Mutating a nanobody against a Rhizorhabdus wittichii response regulator receiver protein

Target sequence: MTADLTPSARILIVEDNVAVARSLEILLTYLGHRCAATASAEEAERLDHQLFDLALVDILLPGASGLALADRIAARRPGIGIILMTGSPAHLHHPVAGFRRVLLKPFRPRELEEAIAHALRQRRRVEERRLAPLR

Starting nanobody sequence: QVQLVESGGGLVQAGGSLRLSCAASGRTSDIFLVGWFRQAPGKEREFVAVVLWIGGIADYAHSVKGRFTISRDNAKNTVYLQMNSLKPEDTAVYYCAVFDGVGFDPSSAYWGQGTQVTVSS

A model of the two together, with the target as the first chain:
């Protein structure tokens, strides 16, 4: 694993399957990240999204769309990295998810590492534009 | 691609101890997590303990915390479950499972055949 090369992040996990959430928390902790797991869109929306650098969001949540949740999170916290997860191959080709990274469960640890690294690079670019004076 | 051989089950009195072993062979380079699960008669299979293959971070079900310890022997490609202070409620078939990816899915795991643990009162 190449965890030593990825900066630490604060990561929100939105995943209703306890075993999946547990495996994610173990891996992310090993990679040096801090995380908070929530089991529903409702629970995730009650959190202060300013506390997080990334959100890992399952597309299929009980009674809710993870795609719609991801849009609402991004609206509240512009620049947050969004990584989508799914157990269904059909979601890999879904047009609404097309610009966001979608991971098909079960995915390899390296796939998550790469997705996180990519998301953190994009977040830095957004912050650099906000902080840079216009002309 | 991974073969698992479980051993160490048996009959023990309440308060006793057993140590389960799960020896992995074959394509072990892709292993991400190794866990123990158990299934009592008439119940669904439930999580017991898991350890990260590289790095050794472990986690446990609440019902076994403080009594059970999962560990790994790197040289033998073997994972152990030390079970102390056993209770009749721990009676079950114990299964070793190997996962090569995040997002635990029983259909994508490699499972052992199971070993019976019986705790008499």
């Amino acid at each position: 694993m190449t965890a030593d090369l990825t900066p630490s992040a604060r990561i929100l996990i939105v995943e209703d399957n306890v075993a999946v959430a547990r495996s994610l928390e173990i891996l992310l902790t090993y990679l040096g990240h801090r995380c908070a797991a929530t089991a529903s869109a409702e629970e995730a929306e009650r959190l202060d999204h300013q506390l997080f650098d990334l959100a890992l969001v399952d597309i299929l949540l009980p009674g809710a769309s993870g795609l719609a949740l991801a849009d609402r999170i991004a609206a509240r916290r512009p620049g947050i990295g969004i990584i989508l997860m799914t157990g269904s191959p059909a979601h890999l080709h879904h047009p609404v998810a097309g610009f966001r990274r979608v991971l098909l469960k079960p995915f390899r640890p390296r796939e998550l590492e790469e997705a996180i690294a990519h998301a953190l690079r994009q977040r830095r670019r957004v912050e650099e534009r906000r902080l840079a004076p216009l002309r | 691609q991974v073969q698992l051989v479980e051993s160490g089950g048996g009959l023990v009195q309440a308060g006793g101890s057993l140590r389960l072993s799960c020896a992995a062979s074959g394509r072990t380079s892709d292993i991400f997590l190794v866990g123990w699960f158990r299934q009592a008669p008439g119940k669904e299979r439930e999580f017991v303990a898991v350890v990260l293959w590289i790095g050794g971070i472990a986690d446990y079900a609440h019902s076994v915390k403080g009594r059970f310890t999962i560990s790994r022997d790197n040289a033998k490609n073997t994972v152990y479950l030390q079970m102390n202070s056993l209770k009749p409620e721990d009676t079950a078939v114990y299964y070793c499972a190997v996962f090569d990816g995040v997002g635990f899915d029983p259909s994508s795991a490699y499972w052992g055949q199971g070993t019976q643990v019986t705790v008499s009162s």

Residues are numbered sequentially along each chain, not by an antibody scheme. All structures and outcomes here are computed predictions, not laboratory measurements.

The site comprised target helix residues A19, V20, R22, S23, L24, I26, L27, T29, Y30 and P109, and loop residues N17, G87 and K105 through R108. In the starting nanobody, CDR1 residues F32 and L33 met target L27, P109 and S23, while CDR2 residues L52 and I57 lay against target I26 and Y30. Binder D30 and D59 formed salt bridges with target R108 and R22, respectively. From CDR3, V102 reached target L24, F107 and P109. Each variant was built from and compared with the best design so far, called the template.

1. The variant L52->S/G101->N/P106->G was predicted to bind more weakly than the starting nanobody. It could not be placed on the target with confidence. Serine may have been too small and polar to replace leucine against target I26 and Y30, but the effects of the three mutations could not be separated.

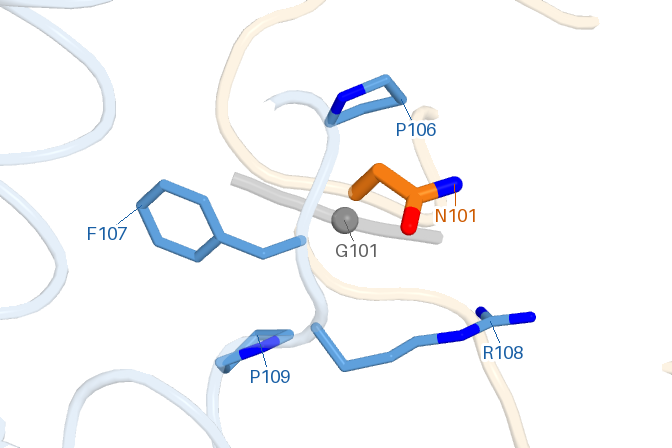
Binder G101->N near target P106, F107, R108 and P109, with the old side chain gray, the new one orange and target residues blue. In every panel, a dashed line is a polar contact in that particular model; the text goes by what most predictions agree on, which may be fewer bonds.

2. The pair L33->Q/L52->Q was expected to reduce affinity greatly. The leucines had rested against target S23 and against I26 and Y30, respectively, and no reliable binding arrangement emerged without them. Polar amides probably suited this largely nonpolar helix face poorly, though either mutation could have been responsible.

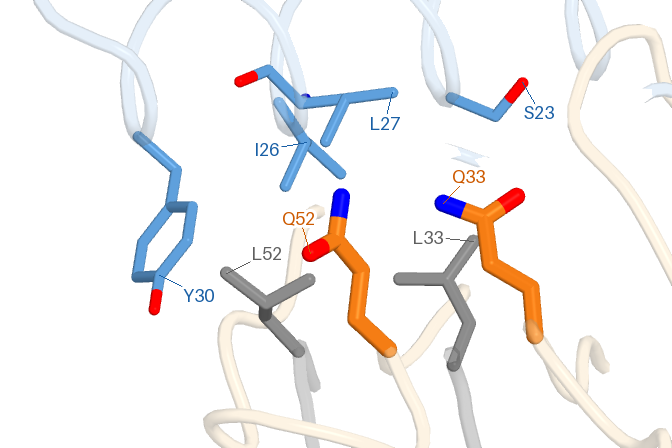
Binder L33->Q/L52->Q beside target S23, I26, L27 and Y30.

3. With F99->A/G101->N/S108->Y, all in CDR3, the nanobody was predicted to bind more tightly, and this variant became the template. Binder G101 had only grazed target P106 and F107, whereas asparagine settled against that proline. Neither A99 nor Y108 touched the target consistently. Elsewhere, binder F32 gained contact with target S23, and G103 lost its backbone hydrogen bond to the same serine. The new contact at 101 was a plausible contributor, but this variant did not isolate it.

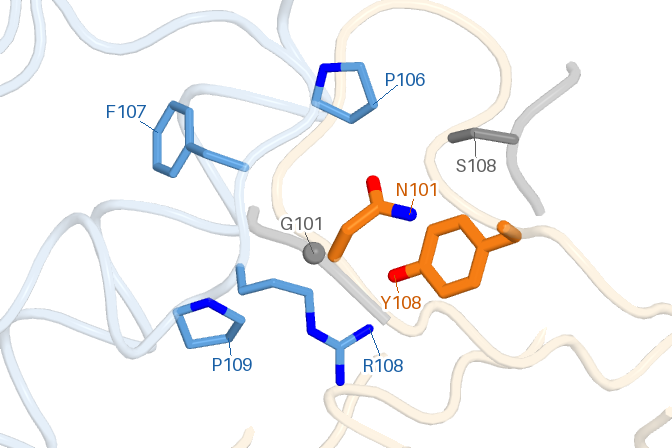
Binder G101->N/S108->Y near target P106, F107, R108 and P109.

4. A large loss of affinity was predicted for V102->Q. Valine had nestled against target L24 and F107 while its backbone hydrogen-bonded to that of F107. The glutamine variant had no dependable placement, suggesting that this hydrophobic spot could not accommodate a longer, polar side chain.

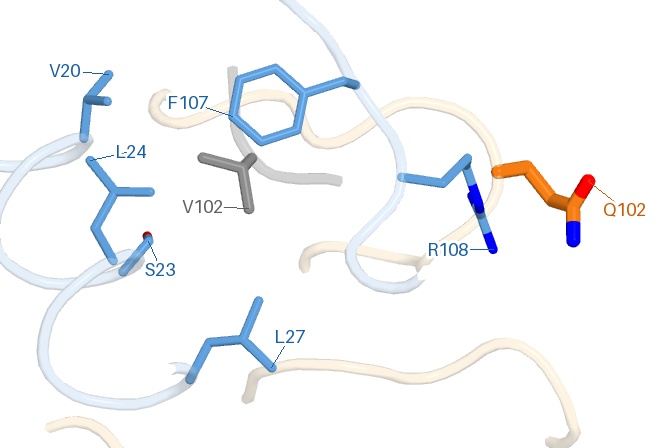
Binder V102->Q, laid onto the template's pose, among target V20, S23, L24, L27, F107 and R108.

5. The CDR3 mutation F104->I was expected to enhance affinity and was carried forward. In the template, phenylalanine had leaned on target P106. Isoleucine lay against target K105, and neighboring binder D105 gained a hydrogen bond to target N17. The smaller, branched side chain may have let the loop sit more comfortably.

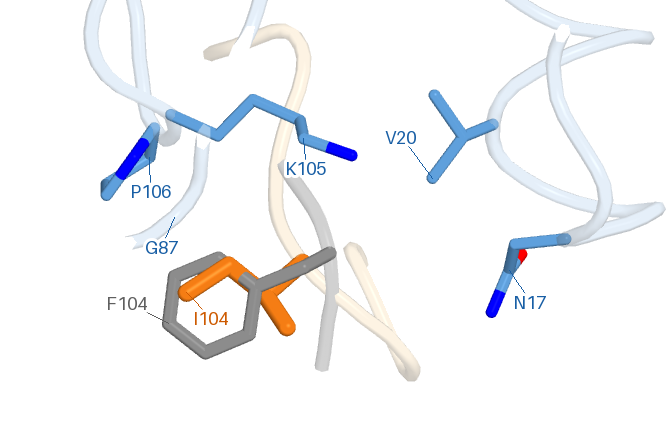
Binder F104->I near target N17, V20, G87, K105 and P106.

6. The reversion N101->G was predicted to weaken binding, so asparagine stayed. Glycine only brushed target P106 and F107. Binder V102 and P106 gained contacts with target L27 and A19, respectively, while L33 lost contact with target I26. Tested alone, this mutation supported the inference that asparagine helped by giving target P106 a side chain to rest against.

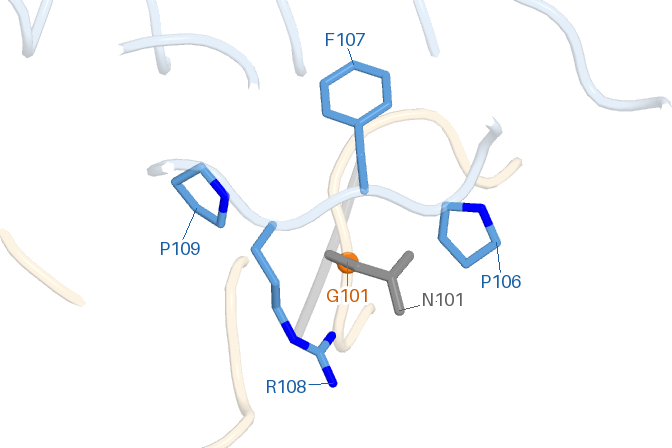
Binder N101->G beside target P106, F107, R108 and P109.

7. The G103->D variant was predicted to bind far more weakly. This CDR3 glycine had passed close to target V20, K105 and P106 with little contact, yet aspartate left the complex without a convincing arrangement. Despite the nearby lysine, there may have been no room for a charged side chain, or the loop may have needed glycine's backbone freedom.

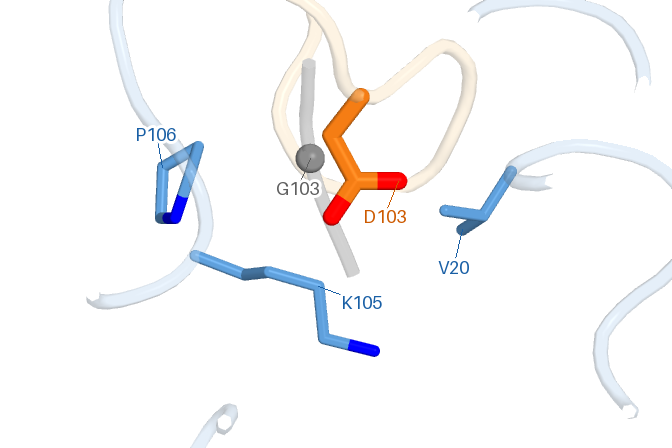
Binder G103->D near target V20, K105 and P106.

8. Combining L52->F/G55->W/V102->D was expected to reduce affinity sharply. The variant could not be positioned reliably. Its new aromatic rings replaced CDR2 residues near target Y30, and aspartate put a charge where valine had met target L24 and F107. Burying that charge was probably costly, although crowding in CDR2 could also have contributed.

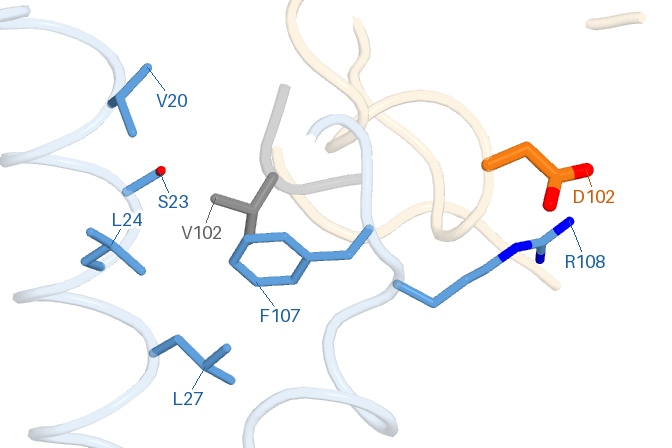
Binder V102->D, laid onto the template's pose, among target V20, S23, L24, L27, F107 and R108.

9. For L33->T in CDR1, predicted binding was much weaker. Leucine had spanned target S23 and I26, and with threonine the binding arrangement became uncertain. Together with the earlier glutamine variant, this suggested a need for leucine's nonpolar bulk against the helix.

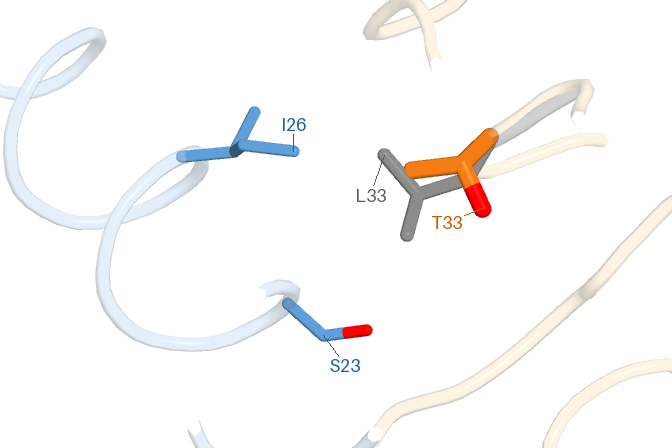
Binder L33->T beside target S23 and I26.

10. The mutation V102->Y was expected to lower affinity severely. No trustworthy complex emerged, although an aromatic ring might seem a good partner for target L24 and F107. Considered alongside glutamine and aspartate, tyrosine suggested that the space called for a side chain both compact and nonpolar.

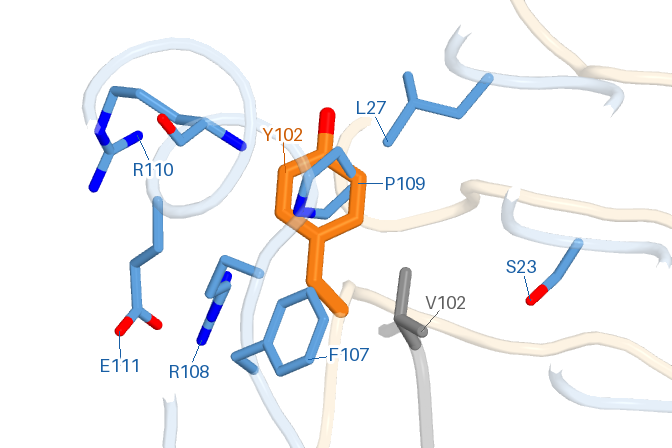
Binder V102->Y, laid onto the template's pose, near target S23, L27 and F107 through E111.

11. Tighter binding was predicted for P106->G in CDR3, which became the template. The binder's proline had made no persistent contact, while glycine lightly approached target N17, A19 and V20. Binder D105 now hydrogen-bonded to target N17 through backbone, replacing its earlier bond, and L33 lost contact with target I26. Removing the rigid ring may have let the loop adjust. This mutation had also been in the first variant, showing how a combination can mask a useful change.

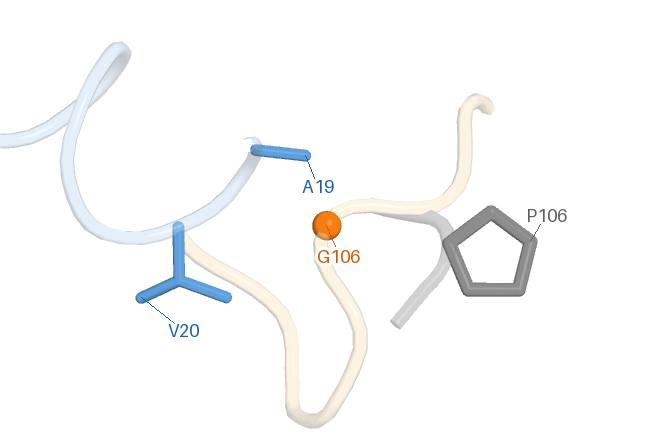
Binder P106->G near target A19 and V20.

12. Together, D100->E/I104->V were expected to enhance affinity, and both were kept. Glutamate, like aspartate, only skirted target R108 and P109. Valine preserved isoleucine's contacts with target G87 and K105 but not with target P106. These contacts did not explain the gain, and neither mutation could be credited alone.

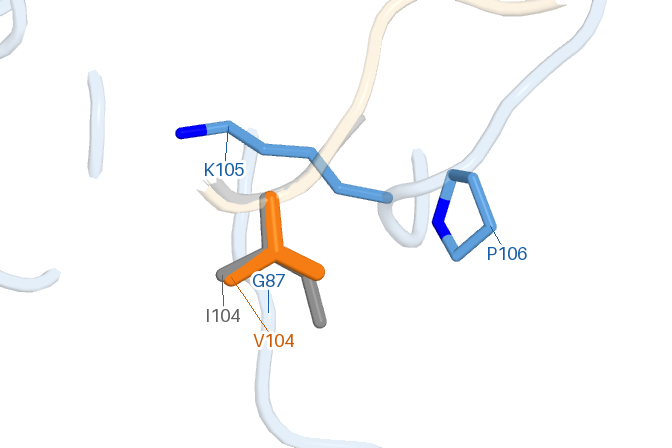
Binder I104->V beside target G87, K105 and P106.

13. The variant D30->M/L52->Y/G106->R was predicted to bind much more weakly. Its placement on the target was unresolved. Binder D30 had by then only a marginal contact with target R108. Tyrosine might have crowded target I26 and Y30, or arginine the space near target N17, A19 and V20, but the cause remained open.

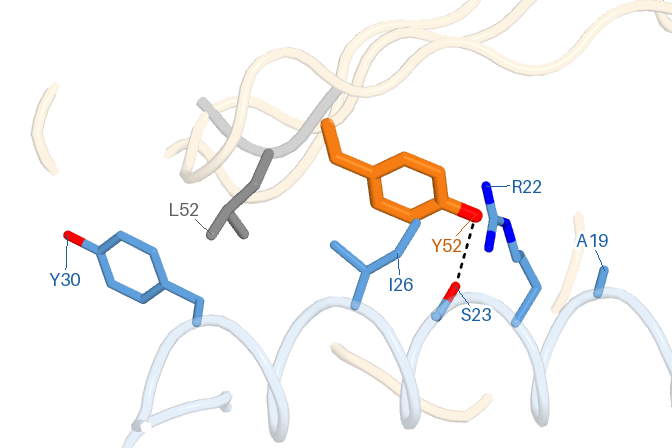
Binder L52->Y near target A19, R22, S23, I26 and Y30.

14. Restoring proline with G106->P was expected to reduce affinity, so glycine remained. The light contacts with target N17, A19 and V20 disappeared, and binder D105 traded its backbone hydrogen bond to N17 for the earlier kind. This mirrored the forward mutation and strengthened the case for flexibility here.

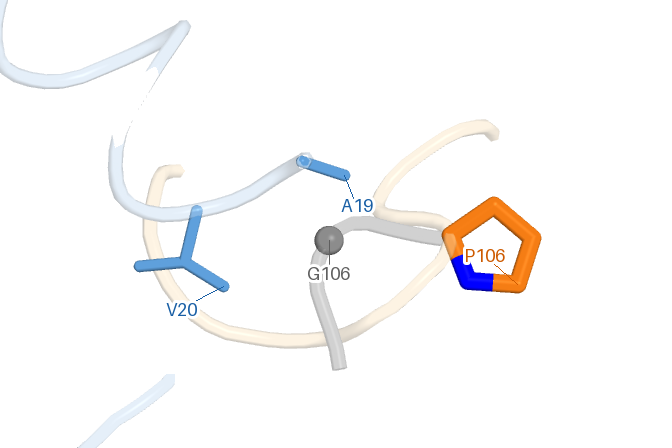
Binder G106->P near target A19 and V20.

15. The mutation L52->V brought a large drop in predicted affinity, and the template was retained. Valine still touched target I26 and Y30, but binder F32, V50 and D59 lost their packing against target S23, I26 and R22, respectively. The shorter side chain may have shifted the nanobody along the helix. Since smaller, polar and aromatic replacements all appeared in variants predicted to be weaker, leucine's particular shape seemed to matter, although only valine was tested alone.

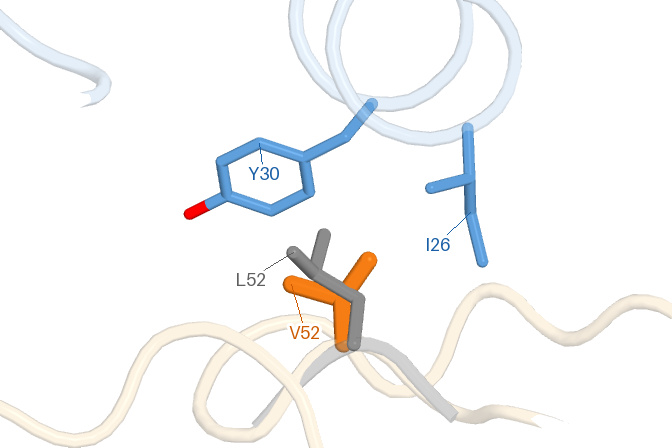
Binder L52->V beside target I26 and Y30.

The best design overall was variant 12, which carried F99->A/D100->E/G101->N/F104->V/P106->G/S108->Y, all in CDR3. It was predicted to bind far more tightly than the starting nanobody, with a confidently modelled interface.

Final nanobody sequence: QVQLVESGGGLVQAGGSLRLSCAASGRTSDIFLVGWFRQAPGKEREFVAVVLWIGGIADYAHSVKGRFTISRDNAKNTVYLQMNSLKPEDTAVYYCAVAENVGVDGSYAYWGQGTQVTVSS

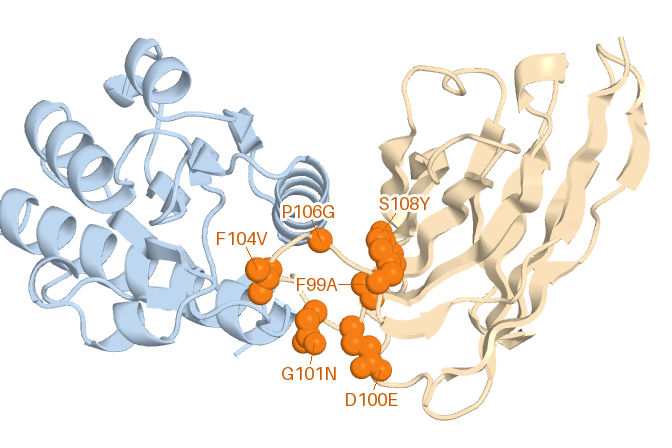
The final complex, with the target pale blue, the binder pale orange and side chains that differ from the start shown as orange spheres.

Against this target, the predictions favored nonpolar cover for the helix face from S23 to Y30, especially leucines at binder positions 33 and 52. Binder F32, V50 and I57 added to that cover, while F47 and a salt bridge from D59 engaged target R22, though these five were never varied. In CDR3, the predictions favored compact V102 against target L24 and F107, flanked by N101 against target P106 and by glycine at 103. They also favored a branched aliphatic residue at 104 near target G87 and K105, and glycine at 106, beside the hydrogen bond from D105 to target N17. They argued against polar replacements at binder position 33, departures from leucine at 52, bulk or polarity at 102, aspartate at 103 and proline at 106.